Interviewer: The target is a bacterial cupin type-1 domain-containing protein, with the sequence: MLNVLQGIPYQAEGMGKRKLVDEKHLLVMQIALRAGQAVPQHNANSNVHLLVLSGEVTVTIDNDGHMLKQGDLLAVAFKSAMSIKNIGAQEATFLVIKTPNPCEMQK

The starting nanobody, numbered sequentially along its chain, is: QVQLQESGGGLVQPGGSLRLSCAASGSTAGVLFLGWYRQPPGKQREWVATIIGKSLKVYADSVKGRFAISRDNAKNTVYLQMNDLKPEDTAVYYCNAFSGGEDSWGQGTQVTVSS

This is the structural model for those sequences.
């Protein structure tokens, strides 16, 4: 049993991250952002769901902006251009849930 | 690289209005986070308002209902309309863009609200 709200991998420089699940059908990463930190724009390498565990983050998907708060779940389709930034004053952490694992999308 | 240049700051009485402008140039295509921060005297820089993506506008609680952010994509310019100004709005206002994993900042424009 793992409590993802303990040992959250905040970093002084750049985003923090840790891998929680790495299986054929499921990759789960946890991202930790201090105020002002971001996940730079990239194309989603699988079908993604973002689940905010604490704090707030802003997300762009192809040019549409979203503000996500604790408990919000947002779908991001494979190949969508996505970026994420913590523009607020508080720390934020969220899950990046990928189905299937990205290595299966390359087949 | 995005270059940012602010203008429109000045001295204004309480209750007054100002409109700040920020001209963006350089690599402006695909910039999805454009906004304003401010640094009050003796305090840390704080977030004010941001346009996220095409049309989402978000504001700090301290300015909601008084400030309005907008942009003119044809001019690559973002605006901050500041109404009902208060002495606590006195600060250097900075334009900000986030693109390619990097923040870009203007040089700042001084806004002073005093009677």
């Amino acid at each position: 049993m793992l409590n993802v709200l303990q040992g959250i991998p905040y970093q002084a420089e750049g985003m923090g991250k840790r891998k929680l699940v790495d299986e054929k059908h499921l990759l789960v990463m946890q991202i930790a952002l201090r105020a002002g930190q971001a996940v730079p724009q990239h194309n989603a390498n699988s079908n993604v769901h973002l689940l905010v565990l604490s704090g707030e983050v802003t997300v762009t998907i192809d040019n549409d902006g979203h503000m996500l708060k604790q408990g919000d779940l947002l779908a991001v389709a494979f190949k969508s251009a996505m970026s994420i930034k913590n523009i607020g004053a508080q720390e934020a952490t969220f899950l990046v849930i990928k189905t299937p694992n990205p290595c299966e999308m390359q087949k | 690289q995005v270059q940012l240049q602010e203008s429109g700051g000045g001295l204004v009485q309480p209750g007054g209005s100002l409109r700040l402008s920020c001209a963006a140039s350089g690599s402006t295509a695909g910039v999805l986070f454009l906004g304003w921060y401010r640094q009050p005297p003796g305090k840390q820089r704080e977030w004010v308002a941001t346009i996220i993506g095409k049309s989402l506008k978000v504001y700090a609680d301290s300015v909601k209902g008084r400030f309005a952010i907008s942009r003119d994509n044809a001019k690559n310019t973002v605006y901050l309309q500041m109404n009902d100004l208060k002495p606590e709005d006195t600060a250097v206002y900075y334009c900000n863009a986030f693109s390619g994993g990097e923040d870009s900042w203007g040089q700042g424009t001084q806004v002073t609200v005093s009677s």

Designer: Every structure and binding outcome here is a computed prediction, with no experiment behind it.

Interviewer: Does the first change to the binder, Ser99Thr, raise binding?

Designer: It does in the prediction, and becomes the running best. In CDR3, serine has no steady contact, while threonine just grazes the target's Gln41. The gain may be indirect: in CDR1, Leu32 moves from the target's Thr60 and Asn63 to Gln41, and Phe33 adds contact with the target's Thr58 and Ile87.

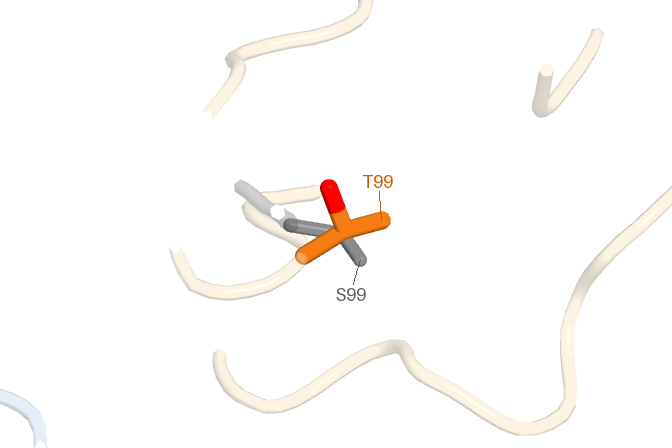
Ser99Thr, with no target residue near enough to draw; close-ups show old side chains in gray, new ones in orange and target residues in blue. Throughout, dashed lines are the polar contacts of just the one model drawn; the discussion ignores those that don't recur across predictions.

Interviewer: I need a binder at least as good as the running best. Does Ile52Thr clear that bar?

Designer: No, it is predicted to fall far short. Ile52 in CDR2 rests against the target's Thr58 and Gly65; with threonine, no reliable bound arrangement emerges. A hydroxyl probably suits this snug spot poorly.

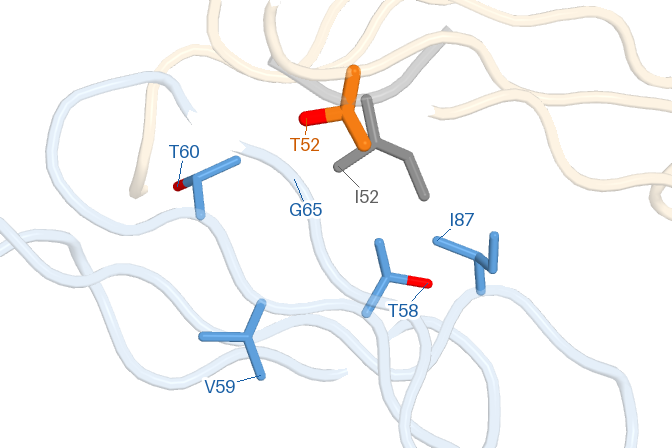
Ile52Thr, with the target's Thr58, Thr60 and Gly65.

Interviewer: After Ile52Val, how well does it bind?

Designer: Probably better than before, so we keep it. Valine holds the same contacts with the target's Thr58 and Gly65. It is nearly threonine's shape, which suggests that a smaller side chain is welcome here provided it stays nonpolar.

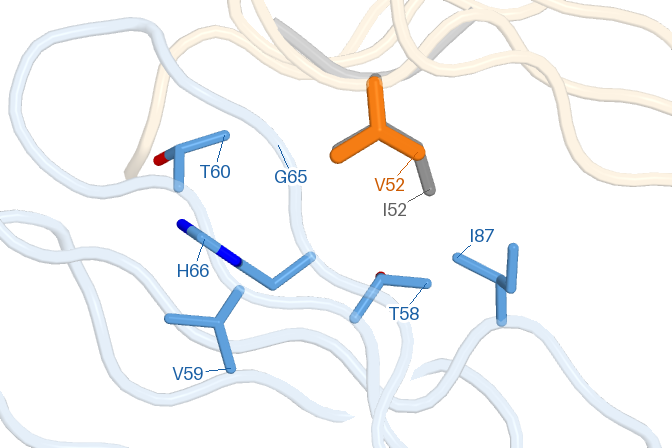
Ile52Val, with the target's Thr58, Gly65 and His66.

Interviewer: Does Thr28Val make the association less stable?

Designer: No, predicted stability is about the same, and the running best stands. Neither residue at this CDR1 position steadily touches the target. The binder's Phe33 loses contact with the target's Ile87, at no evident cost.

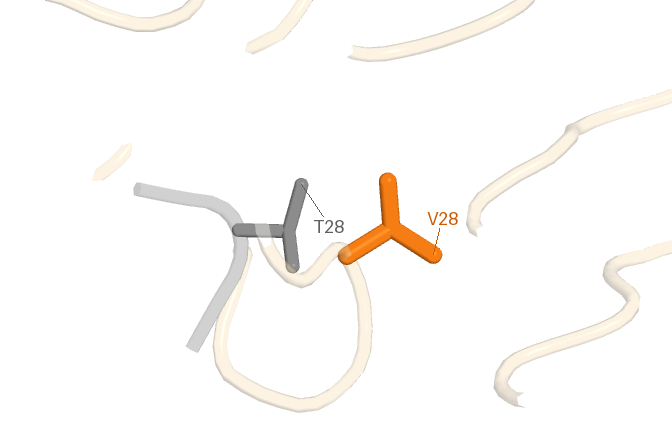
Thr28Val, with no target residue close enough to show.

Interviewer: Which way does binding move with Lys54Tyr?

Designer: Downward in the prediction, so lysine stays. In CDR2, Lys54 makes a backbone hydrogen bond with the target's Asn63 and a salt bridge with its Asp64. Tyrosine keeps the bond and leans on Asn63, but has no charge for the bridge. The binder's Gly100 also loses its backbone hydrogen bond to the target's Gln41. Either loss could contribute.

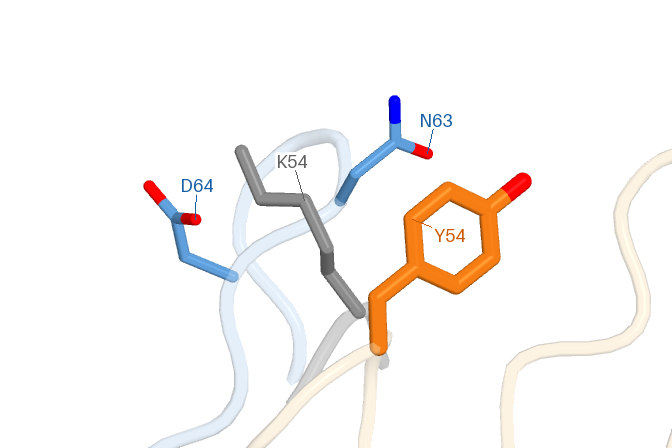
Lys54Tyr, beside the target's Asn63 and Asp64.

Interviewer: Does Leu32Tyr raise binding?

Designer: It doesn't; predicted binding drops, and we leave it behind. Leucine lies against the target's Gln41. Tyrosine adds a hydrogen bond to it and reaches the target's Thr60 and Asn63, but the binder's Gly100 loses its backbone bond and Phe33 leaves the target's Ile87. The bulky ring may disturb more than it adds.

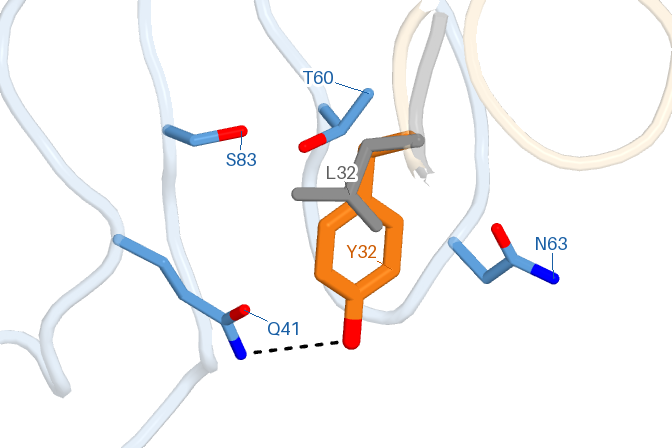
Leu32Tyr, with the target's Gln41, Thr60 and Asn63.

Interviewer: Is Phe33Arg at least as good as the running best?

Designer: No, its predicted binding is far worse. Phenylalanine covers the target's Thr58, Thr60, Lys85 and Ile87, all on strands. With arginine, the binder has no dependable placement. A positive charge is probably unwelcome on these largely nonpolar surfaces, especially beside Lys85.

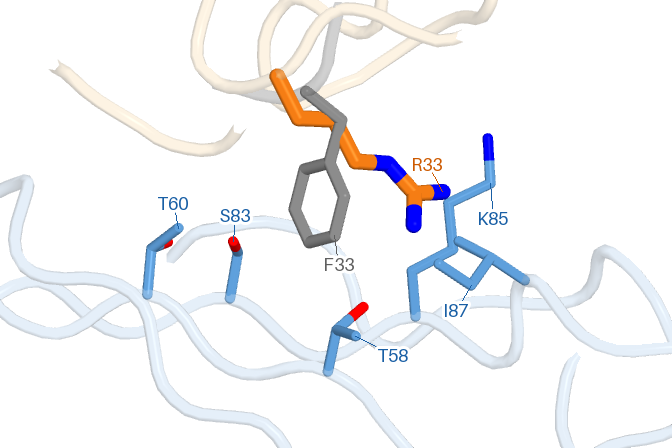
Phe33Arg, laid onto the earlier design's pose, with the target's Thr58, Thr60, Lys85 and Ile87.

Interviewer: How well does it bind after Leu32Pro?

Designer: Probably about as well as before, so leucine stays. Proline trades the target's Gln41 for its Thr60 and Ser83. The binder's Phe33 leaves the target's Ile87 for Ser83 and Ile84, and Gly100 loses its bond to Gln41. The new packing may offset the losses.

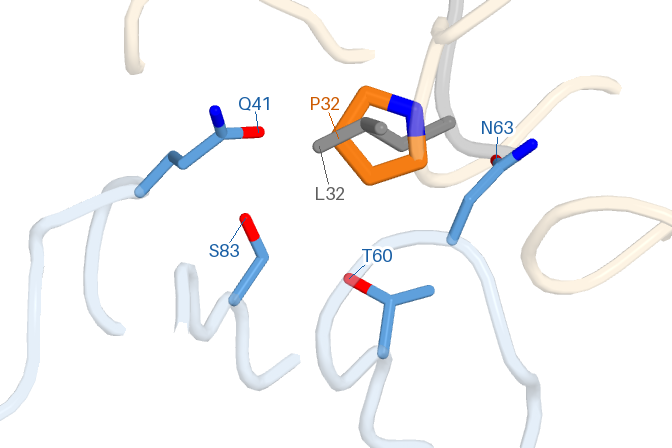
Leu32Pro, with the target's Gln41, Thr60 and Ser83.

Interviewer: Does Phe33Val destabilize the association?

Designer: Yes, the modelled association is far less stable, so it is dropped. Where phenylalanine spans the strands, valine only brushes the target's Thr60, and the binder's Leu32 and Gly100 both let go of the target's Gln41. Valine seems too short to reach Lys85.

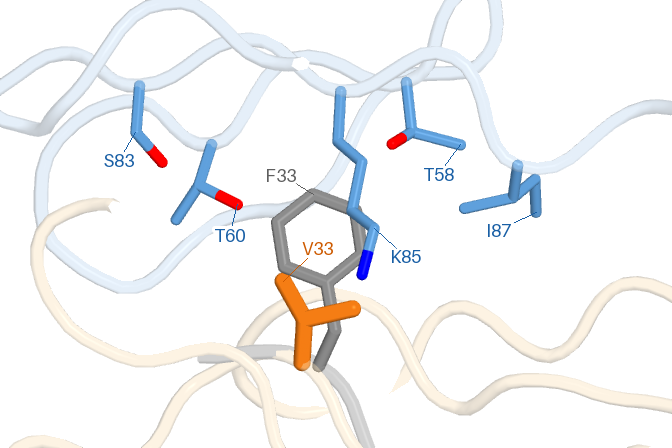
Phe33Val, with the target's Thr58, Thr60, Lys85 and Ile87.

Interviewer: In which direction does Lys54Leu/Val58Asp/Asp103Gly take binding?

Designer: Sharply downward in the prediction, so none is kept. No credible complex emerges. The changes remove the charges that pair with the target's Asp64 and Lys85, the latter from Asp103 in CDR3. They also put an acid where CDR2's Val58 meets the target's nonpolar Met67. Each could hurt, but their effects can't be separated.

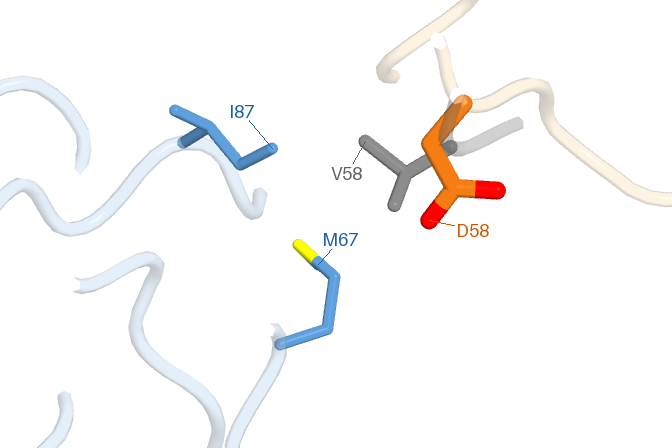
Val58Asp, with the target's Met67 and Ile87.

Interviewer: Does Leu32Tyr/Phe33Gln/Val58Leu raise binding?

Designer: It doesn't; it lowers predicted binding greatly, and the running best stands. Tyr32 touches the target's Gln41 and Thr60, and Leu58 retains the target's Met67. Gln33 hydrogen-bonds to the target's Thr58 and keeps Lys85, but gives up Thr60 and Ile87. Losing nonpolar cover may matter, though Leu32Tyr is already unfavorable alone, so glutamine can't be singled out.

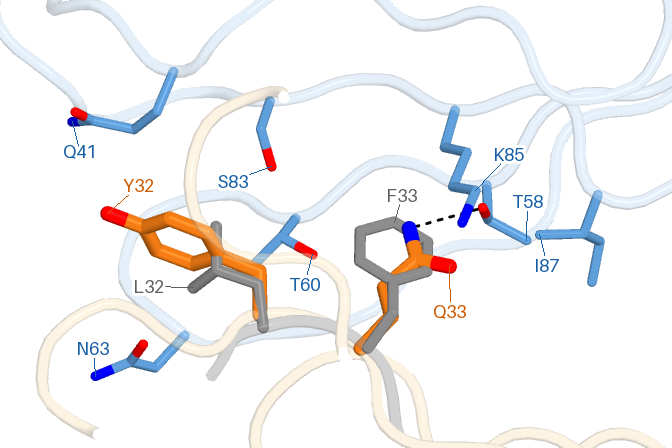
Phe33Gln and Leu32Tyr, with the target's Gln41, Thr58, Thr60 and Lys85.

Interviewer: Does Phe33Leu clear the bar set by the running best?

Designer: Yes, it is predicted to surpass it, and we carry it forward. Of phenylalanine's partners, leucine keeps only the target's Lys85, while the binder's Lys54 settles against the target's Asn63. The contacts don't explain the gain. Perhaps leucine offers the reach valine lacks while fitting more easily than a ring.

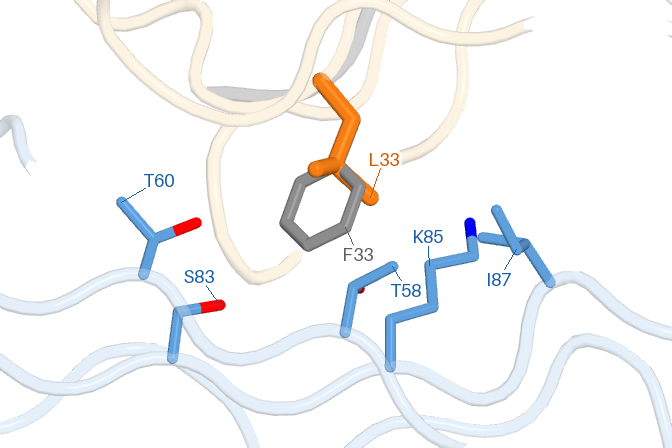
Phe33Leu, with the target's Thr58, Thr60, Lys85 and Ile87.

Interviewer: After Phe98Gln, how well does it bind?

Designer: Probably far less well, so we discard it. Phe98 in CDR3 lies on the target's Ala38 and Lys85; with glutamine, no trustworthy binding position is found. A flexible amide is likely a poor substitute for a flat ring against alanine's methyl group and lysine's hydrocarbon stem.

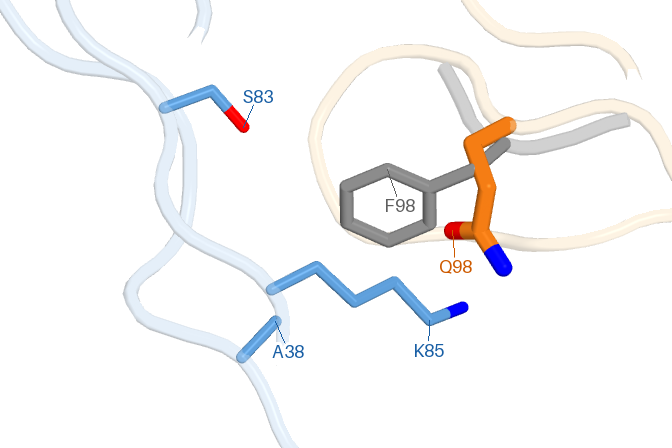
Phe98Gln, laid onto the earlier design's pose, with the target's Ala38, Ser83 and Lys85.

Interviewer: Does Thr28Val/Val31Ile/Phe98Trp make the association less stable?

Designer: No, it is predicted to become more stable, and this is now the running best. Tryptophan keeps the target's Ala38 and Lys85 and extends to its Ser83. The CDR1 positions, 28 and 31, make no steady contact before or after. The broader ring is a plausible cause, but no variant isolates it.

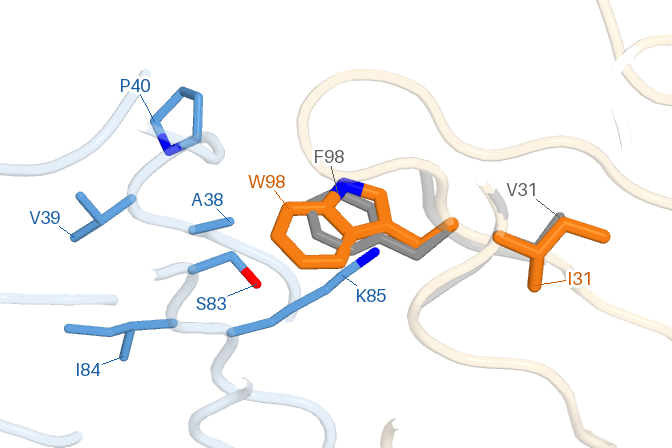
Phe98Trp and Val31Ile, with the target's Ala38, Ser83 and Lys85.

Interviewer: Which way does binding go with Leu56Trp?

Designer: Downward in the prediction, so leucine remains. Both residues at this CDR2 position sit against the target's Gly65 and His66, and the binder's Thr50 gains contact with the target's Ile87. That leaves the decline unexplained, though the extra bulk finds no new partner.

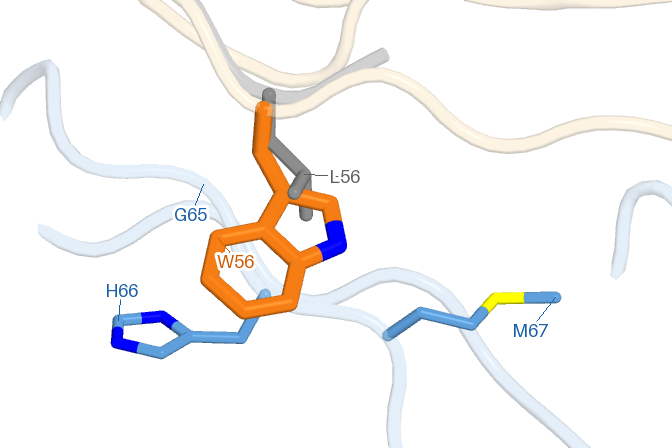
Leu56Trp, with the target's Gly65, His66 and Met67.

Interviewer: Does Leu32Gln/Lys54Leu/Thr99Val raise binding?

Designer: It doesn't; predicted binding falls, so none is kept. Gln32 sits on the target's Thr60 instead of Gln41, Val99 loses threonine's light touch on Gln41, and the binder's Gly100 loses its bond there too. Leu54 preserves the contacts with the target's Asn63. Letting go of Gln41 may be the cost, but no single change can be blamed.

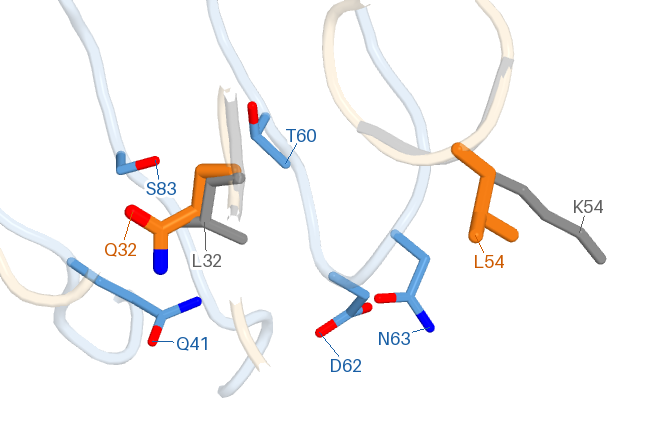
Leu32Gln and Lys54Leu, with the target's Gln41, Thr60 and Asn63.

Interviewer: Which design is best overall?

Designer: The one carrying Thr28Val/Val31Ile/Phe33Leu/Ile52Val/Phe98Trp/Ser99Thr. It is predicted to bind far better than the start, with a confidently modelled interface. Its sequence is: QVQLQESGGGLVQPGGSLRLSCAASGSVAGILLLGWYRQPPGKQREWVATIVGKSLKVYADSVKGRFAISRDNAKNTVYLQMNDLKPEDTAVYYCNAWTGGEDSWGQGTQVTVSS

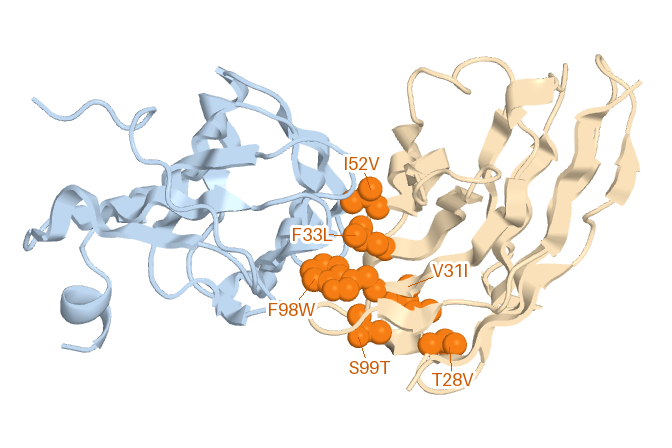
The final complex, with the target in pale blue, the binder in pale orange and side chains that differ from the start as orange spheres.

Interviewer: What does this target want from a binder?

Designer: The predictions favor nonpolar side chains of the right size against its strands. On the binder, that means an aromatic ring at 98, tryptophan in the best design, over the target's Ala38, Ser83 and Lys85; leucine at 33 against Lys85; and valine at 52 against Thr58 and Gly65. Around them, the binder's Leu56 meets the target's Gly65 and His66, Val58 meets Met67, and framework Trp47 meets Ile87.

The favored design also has Thr99 and keeps its polar links: Asp103 pairs with the target's Lys85, and the backbones of Lys54 and Gly100 bond to the target's Asn63 and Gln41. Leu32 rests on Gln41 too, though proline does about as well.

The predictions argue against polar or charged residues at binder positions 33, 52 and 98, a side chain as short as valine at 33, and large rings at 32, 54 and 56. Fit appears to matter more than adding contacts.